Antibody binding to a lactococcin 972 family bacteriocin

The target is a lactococcin 972 family bacteriocin from Spongiactinospora rosea: MITMAAVLVGVQTGPASAATYPVQLWMDKGSYNVGEYPYYSVTGPPYTPIYWSSTRDGSSTGEEDAYYGHRTDAHGNWTSFGGVWTSSHVGTWSKIAKLNGITATAYFSVC

The starting antibody Fv, with heavy (H:) and light (L:) chains each numbered sequentially and target residues left unprefixed, is: VH: QVQLKESGPGLVAPSQSLSITCTVSGFSLTDFGVNWVRQPPGKGLEWLGMIWANGKTYYNSALKSRLSISKDNSKSQVFLKMNSLHTDDTARYYCARSENTTLAYWGQGTTLTVSS VL: DIQMTQSPASLSASVGETVTITCRASGNIRILLAWYQQKQGKSPQLLVYYANRLEDGVPSRFSGSGSGTQYSLKINSLQPEDFGSYYCQHMIQYVATFGGGTKLEIK

Predicted starting complex, target first:
């Protein structure tokens, strides 16, 4: 998987360090226009459910540890498009992925 | 074990409505979305729509005006309703569980014939 | 709305041959493409997801490849059990689209 340009942080020395699988969340853009689709990529422990939370303009969107049936594959990867941005989504966002209680956050805007 | 099974009326007259039930086992409808897909005889697969774990629905835009998907989580059932049937709606109807962006688990399908 | 163009519509090949089926998307689908096999009278079965990841239990003679708008399914050393129809599928999280299908006949 080369779509993740970032270096994984927190990996301990030794084979298959069981104590840590870094949880990372990537989005393909930092800013979106209405009508565009976000592209999410998550890395973390294998076969692990992903719970989602988000804020818009500093307030919860109502998405709080939401589960949609998303989970990482055997390699610890999950990727998908999200829903299309509409005018009701305009604002400054955080999106949070939680895997086994460990979170990663991405920040972006919708214009 | 994940299982899905479709049941429906088999034969329906044109202009009437269809109701097909997908009964699931081995997973909770609060955890996974379910899709409806049909296949006319000798033809390809056509996605009709889905219902998410949280109850939101999405539909094939060409058919949206005639489709309704709902579910009963406590009965482990998903329902497909389609109005104003045409003979072109004759097909095998499948339900399938979402696995992220794929449909990894399918029912055996049920045949609907729309004929006078 | 992404459209999926699958080719060829039908294909005949002998046991032992290698075949390639292609799927072209009308826009960049960023490896979110799956391949299904459907044998006569049976439900579709997932073969490949994320363009090149084999579903558990799928023989290694199947392989997927591609990125952007162009994707392929390759079947090496065709076996008699490989005949049937093949479909590509893309989903933007909530809306799925299937290709038109390829009927593979074994000579």
């Amino acid at each position: 998987m080369i779509t993740m340009a970032a270096v994984l942080v927190g990996v301990q020395t030794g084979p298959a360090s069981a104590a840590t699988y870094p949880v990372q969340l990537w989005m393909d853009k930092g800013s979106y226009n209405v009508g565009e689709y976000p592209y999410y990529s998550v890395t973390g422990p294998p076969y692990t459910p992903i719970y989602w939370s988000s804020t818009r303009d500093g307030s919860s969107t109502g998405e709080e540890d939401a589960y949609y049936g998303h989970r990482t594959d055997a390699h610890g990867n999950w990727t998908s498009f999200g829903g299309v941005w509409t005018s009701s989504h305009v604002g400054t966002w955080s999106k949070i992925a939680k895997l086994n209680g460990i979170t990663a956050t991405a920040y972006f805007s919708v214009c | 074990q994940v299982q899905l099974k479709e049941s429906g009326p088999g034969l329906v007259a044109p202009s009437q409505s269809l109701s097909i039930t997908c009964t699931v086992s081995g997973f909770s409808l609060t955890d996974f979305g379910v899709n409806w897909v049909r296949q006319p005889p000798g033809k390809g697969l056509e996605w009709l729509g889905m219902i998410w774990a949280n109850g939101k629905t999405y539909y094939n835009s060409a058919l949206k005006s005639r489709l309704s998907i709902s579910k009963d989580n406590s009965k482990s059932q998903v329902f497909l309703k389609m109005n104003s049937l045409h003979t072109d709606d004759t097909a095998r109807y499948y339900c399938a569980r979402s696995e992220n962006t794929t449909l990894a688990y399918w029912g055996q399908g049920t045949t609907l014939t729309v004929s006078s | 709305d992404i459209q999926m163009t699958q080719s060829p519509a039908s294909l005949s090949a002998s046991v032992g041959e290698t075949v390639t089926i292609t799927c072209r998307a009308s826009g960049n689908i960023r490896i979110l493409l799956a391949w299904y096999q459907q044998k006569q009278g049976k439900s579709p079965q997932l073969l490949v997801y994320y363009a090149n990841r084999l579903e558990d239990g799928v023989p290694s003679r199947f392989s997927g490849s591609g990125s952007g708008t162009q994707y392929s399914l390759k079947i090496n050393s065709l076996q008699p059990e490989d005949f049937g129809s093949y479909y590509c599928q893309h989903m933007i999280q909530y809306v799925a689209t299937f290709g038109g299908g390829t009927k593979l006949e074994i000579k």

However plausible they seem, all structures and binding effects here are computed predictions rather than measurements.

1. Is binding predicted to be lost with H:Thr101 to Leu? Yes, it declines sharply. This CDR-H3 threonine only grazes Thr79 and Ser80 on a target strand, yet the variant has no reliable docked structure. Leucine is larger and lacks a hydroxyl, so it may fit poorly, but such faint contacts do not explain the size of the loss.

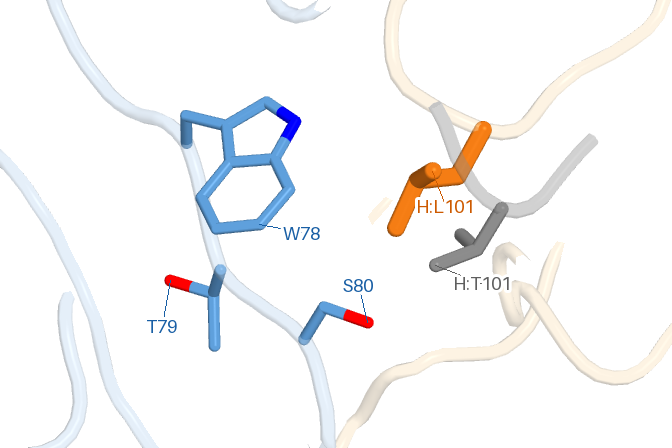
H:Thr101 to Leu near Trp78, Thr79 and Ser80, with the old side chain gray, the new one orange and target residues blue. Only one of the repeated predictions is pictured each time, with dashes for its possible hydrogen bonds; the discussion ignores those that don't recur across predictions.

2. Determine whether predicted binding rises after H:Asn100 to Ser. No, it falls steeply. In the parent sequence, this CDR-H3 asparagine hydrogen-bonds to the Arg71 backbone and to Trp78, against which it also packs. The variant cannot be placed with confidence. Serine is polar but shorter, and probably cannot span the bonds this particular arrangement uses.

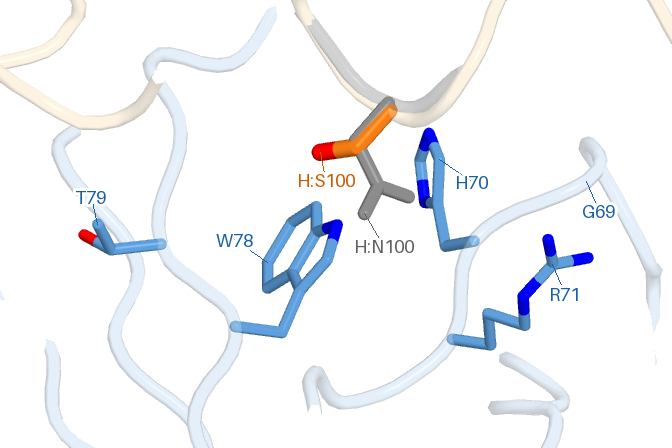
H:Asn100 to Ser near Arg71 and Trp78, with the variant overlaid on the parent's pose.

3. Would the antibody be expected to bind better or worse after L:Arg53 to Lys? Worse. The CDR-L2 arginine forms a salt bridge with Asp73 and rests against His75, whereas the variant's placement is uncertain. Lysine keeps the positive charge, which suggests that the reach or flat shape of arginine's guanidinium group also matters at this target loop.

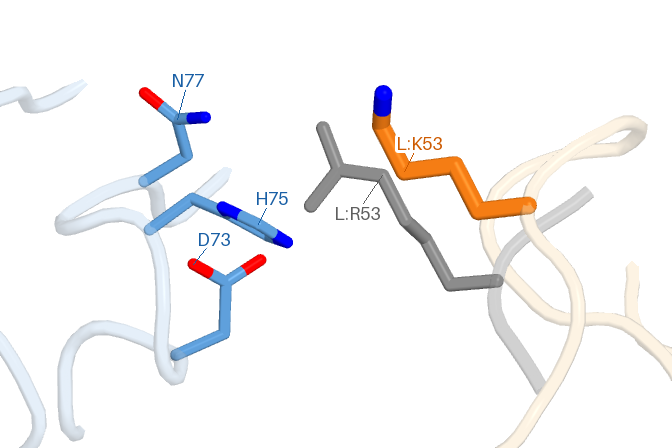
L:Arg53 to Lys near Asp73, His75 and Asn77.

4. Does L:Arg30 to Gly bring about stronger modelled binding than that of the parent sequence? No, it weakens greatly. This CDR-L1 arginine makes a salt bridge with Asp28, lies against Tyr39 and Phe81, and hydrogen-bonds to Tyr39 through its backbone. No dependable complex emerges with glycine, plausibly because both the charge and the packing surface are gone.

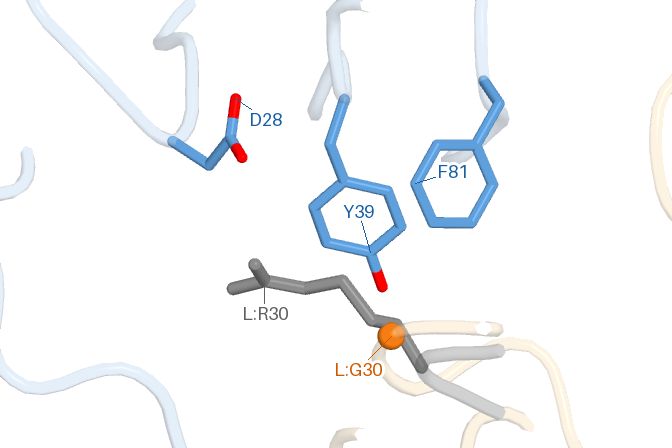
L:Arg30 to Gly near Asp28, Tyr39 and Phe81.

5. Does the L:Tyr50 to Phe variant show enhanced predicted affinity over the parent sequence? No, it is much diminished. The CDR-L2 tyrosine packs against Thr79 and hydrogen-bonds to its backbone, while the variant finds no convincing position. Phenylalanine lacks only the hydroxyl, pointing to that bond as an anchor.

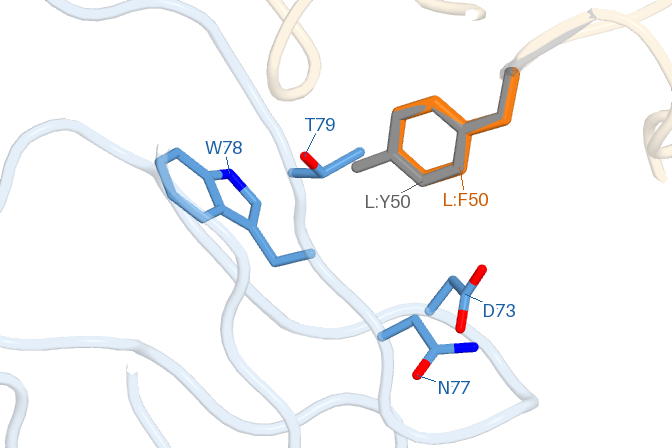
L:Tyr50 to Phe near Asn77, Trp78 and Thr79, with the variant superimposed on the parent's pose.

6. Does the prediction show binding lost with L:Ile31 to Leu? Yes, it drops a long way. This CDR-L1 isoleucine just brushes Tyr39 and Thr79, and the variant docks unreliably. The contacts offer little explanation. Moving the side chain's branch point might disturb its neighbours L:Arg30 and L:Leu32, both of which press on Tyr39 and Phe81.

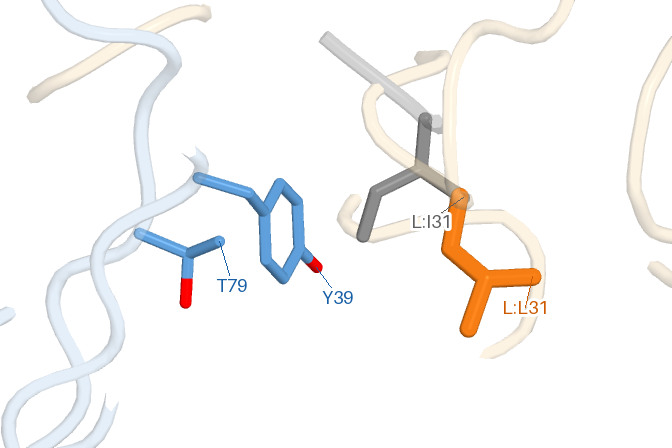
L:Ile31 to Leu near Tyr39 and Thr79.

7. Determine whether computed binding rises after L:Arg30 to Leu. No, it falls heavily, and again no trustworthy complex forms. Leucine could offer hydrophobic surface to Tyr39 and Phe81, but it cannot pair with Asp28. Together with round 4, this suggests that the site needs arginine's charge, its length, or both.

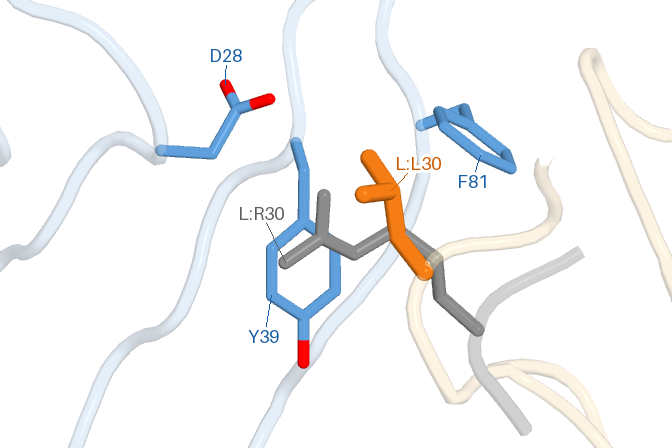
L:Arg30 to Leu near Asp28, Tyr39 and Phe81.

8. Would the antibody be predicted to bind better or worse after L:Gln93 to Gly? Much better. The CDR-L3 glutamine skims Gly82 and Gly83, and glycine is similarly light in its contact, though it also nears Tyr37 and Phe81. The clearer gains are in the heavy chain: H:Asp31 forms a backbone-to-backbone hydrogen bond with Gly69, H:Phe32 packs on Gly69, and H:Trp52 meets His70. Removing the side chain may let the whole Fv settle more closely. This variant becomes the parent sequence.

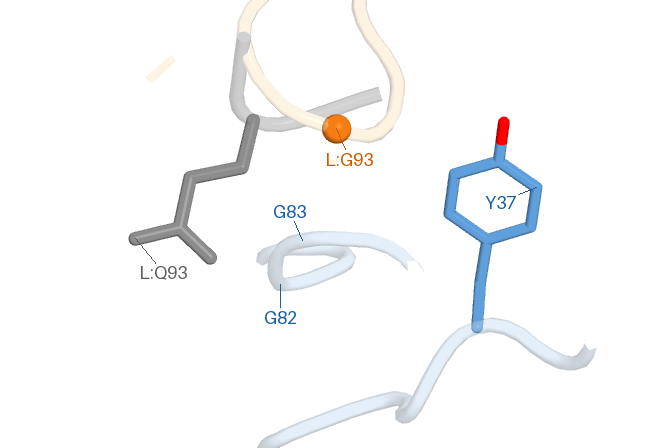
L:Gln93 to Gly near Tyr37, Gly82 and Gly83, with the old binder overlaid on the new pose.

9. Does H:Asn100 to Phe bring about stronger predicted binding than that of the new parent sequence? No, it weakens markedly. Asparagine here still bonds to the Arg71 backbone and Trp78, and the variant's position is unresolved. A phenyl ring can make neither bond and may be too bulky for the space beside Trp78.

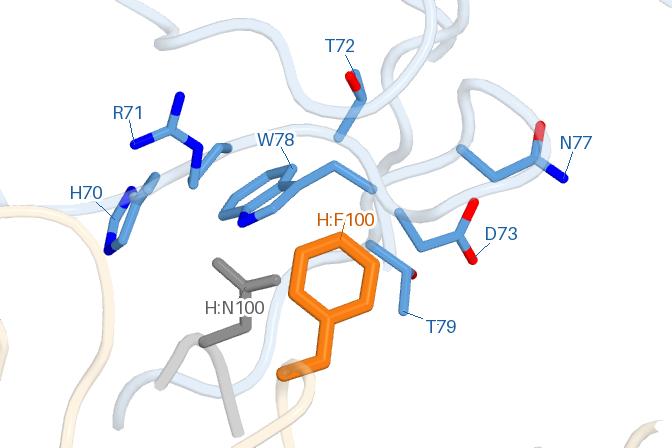
H:Asn100 to Phe near His70, Arg71, Asn77 and Trp78.

10. Does the H:Asp31 to Phe variant show enhanced modelled affinity over the parent sequence? No, it is diminished. Both residues pack on Tyr67 from CDR-H1, but the backbone hydrogen bond switches from Gly69 to Tyr67. H:Phe32 trades Gly69 for Arg71, and H:Trp52 picks up Gly69 and Phe81. Meanwhile H:Asn100 and H:Thr101 stop packing on Trp78 and Ser80. The cost may lie in this loosening of CDR-H3 more than in the ring itself.

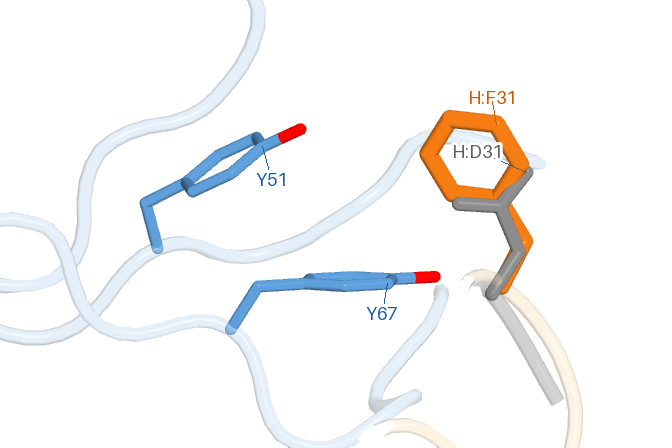
H:Asp31 to Phe near Tyr51 and Tyr67, with the old binder superimposed on the new pose.

11. Is binding expected to be lost with L:Ile92 to Trp? Yes, it declines. The CDR-L3 isoleucine sits against Tyr37 and Phe81, and tryptophan spreads further, onto Pro38, Tyr39 and Gly82. However, the antibody shifts. H:Asp31 and H:Phe32 move to Arg71, where the aspartate gains a salt bridge, and give up their contacts with Tyr67 and Gly69. The larger ring apparently wins local contact at the expense of the overall fit.

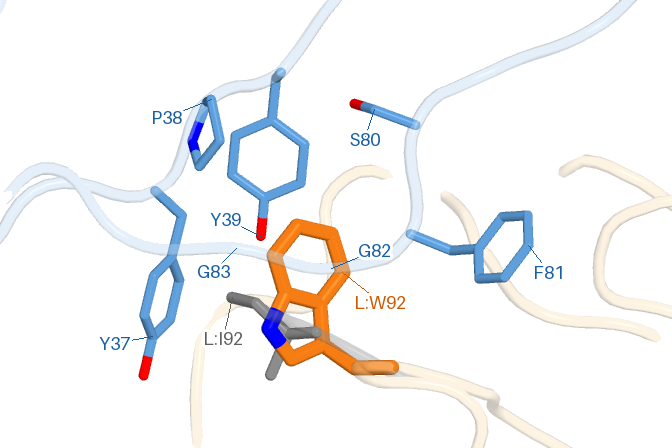
L:Ile92 to Trp near Tyr37, Pro38, Tyr39, Phe81 and Gly82.

12. Determine whether predicted binding rises after H:Gly33 to Leu. Yes, it rises. The CDR-H1 glycine has no lasting contact with the target, whereas leucine packs on Gly69, probably filling a gap over a residue with no side chain of its own. H:Asp31 exchanges its Tyr67 packing and Gly69 bond for a backbone hydrogen bond to Tyr67. H:Phe32 moves from Gly69 to Arg71, and H:Ala53 gains contact with Tyr67. The mutation joins L:Gly93 in the parent sequence.

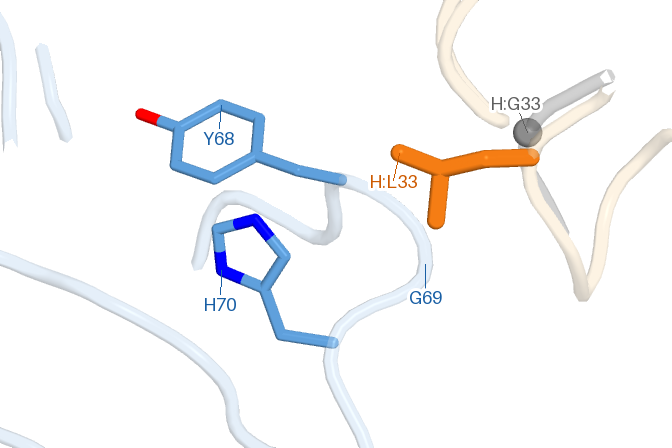
H:Gly33 to Leu near Tyr68, Gly69 and His70, with the old binder overlaid on the new pose.

13. Would the antibody be expected to bind better or worse after L:Gly93 to Arg? Far worse. In the current parent sequence, the glycine backbone hydrogen-bonds to that of Gly82. Arginine loses this bond, instead reaching His70 and bonding through its backbone to Ser80. L:Arg30 gains a backbone bond to Tyr39, but packing disappears between H:Asn54 and Tyr68, L:Arg53 and His75, and L:Ile92 and Tyr37. As with glutamine, a long side chain seems to hinder a close approach.

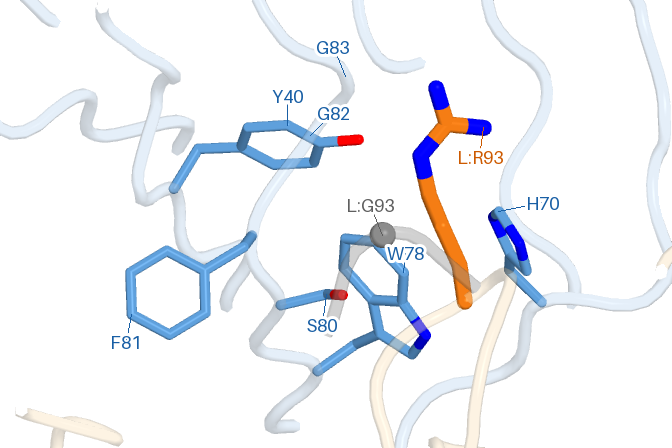
L:Gly93 to Arg near His70, Ser80, Phe81 and Gly82.

14. Does H:Asn100 to Ser now bring about stronger computed binding than that of the parent sequence? No, the two about match, so asparagine stays. In this parent, asparagine packs on Trp78 without its earlier hydrogen bonds, and serine does the same. L:Arg30 also gains the backbone bond to Tyr39. The contrast with round 2 suggests that shortening this side chain is costly only while those earlier bonds are in use.

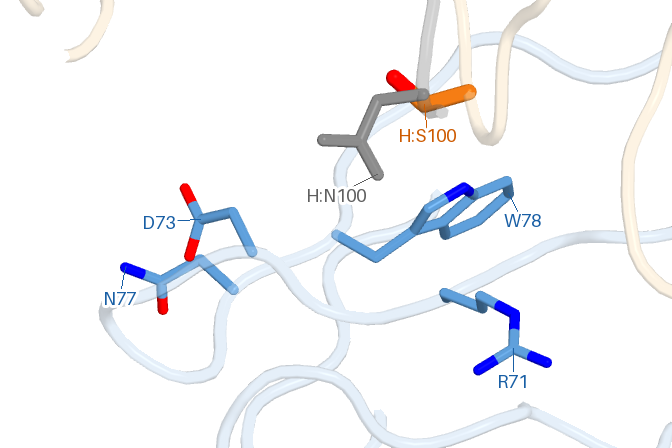
H:Asn100 to Ser near Arg71, Asp73, Asn77 and Trp78.

15. Does the H:Asp31 to Tyr variant show enhanced predicted affinity over the parent sequence? No, it is comparable, and aspartate is retained. Both residues bond to Tyr67 through their backbone, which may explain why the side chain matters little here. The L:Arg30 bond to Tyr39 appears again. Since round 10 uses a different parent, the two results do not establish a preference for tyrosine over phenylalanine.

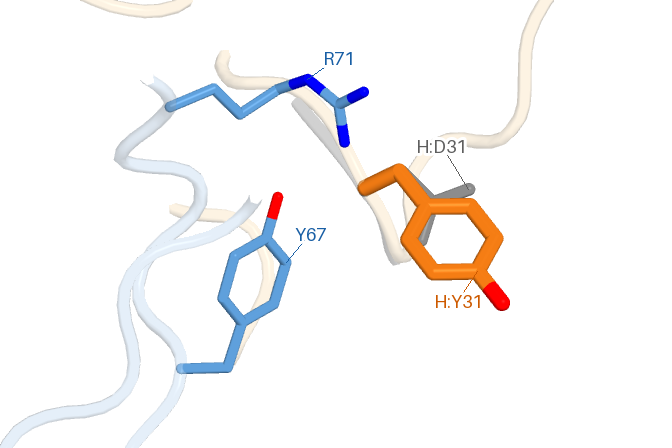
H:Asp31 to Tyr near Tyr67 and Arg71.

16. Is modelled binding lost with L:Tyr50 to Phe in the current parent sequence? Yes, it declines severely. Tyrosine packs on Thr79 and bonds to its backbone, but phenylalanine merely grazes Asp73, Asn77 and Thr79. L:Tyr49 loses its hydrogen bond to Asp73 and L:Arg53 leaves His75, although L:Arg30 again bonds to Tyr39. In keeping with round 5, the hydroxyl appears to hold this part of the light chain in place.

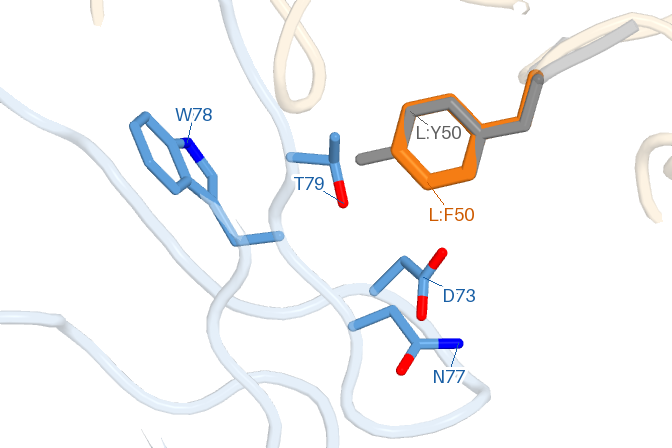
L:Tyr50 to Phe near Asp73, Asn77, Trp78 and Thr79.

The best design overall comes from round 12 and carries L:Gln93 to Gly and H:Gly33 to Leu. Its interface is modelled with confidence, and it is predicted to bind far better than the starting antibody.

Its sequence is: VH: QVQLKESGPGLVAPSQSLSITCTVSGFSLTDFLVNWVRQPPGKGLEWLGMIWANGKTYYNSALKSRLSISKDNSKSQVFLKMNSLHTDDTARYYCARSENTTLAYWGQGTTLTVSS VL: DIQMTQSPASLSASVGETVTITCRASGNIRILLAWYQQKQGKSPQLLVYYANRLEDGVPSRFSGSGSGTQYSLKINSLQPEDFGSYYCQHMIGYVATFGGGTKLEIK

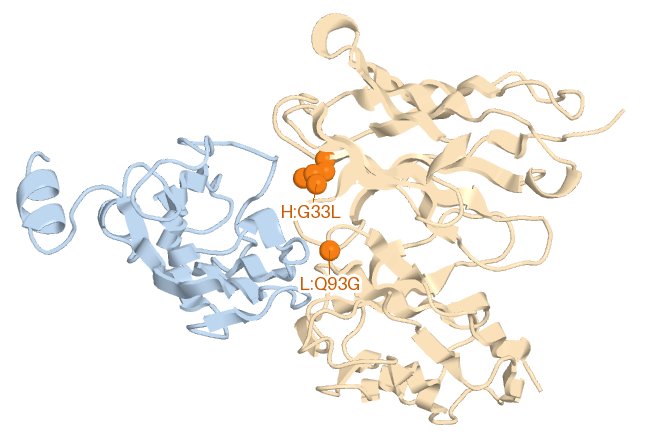
The whole final complex, with the target pale blue, the binder pale orange and side chains that differ from the start as orange spheres.

Against this target, the predictions favor a light chain anchored by specific polar contacts. L:Arg30 pairs with Asp28 while lying on Tyr39 and Phe81, L:Tyr50 offers its hydroxyl to the Thr79 backbone, and L:Arg53 pairs with Asp73, helped by framework residue L:Tyr49. Medium-sized hydrophobic residues, L:Leu32 and L:Ile92, cover the aromatic patch of Tyr37, Tyr39 and Phe81, and glycine at L:93 lets the backbone meet Gly82.

In the heavy chain, the predictions favor leucine at H:33 over Gly69, with H:Trp52, H:Ala53 and H:Asn54 gathered around Tyr68. A small polar residue suits H:100 beside Trp78, with asparagine the safer choice. In the final design, H:31 contributes through its backbone and accepts aspartate or tyrosine.

They disfavor long side chains at L:93, bulky rings at L:92 or H:100, and leucine in place of H:Thr101 or L:Ile31, however faint those residues' contacts look. They also weigh against replacing the polar anchors, even with relatives as close as lysine for L:Arg53 or phenylalanine for L:Tyr50.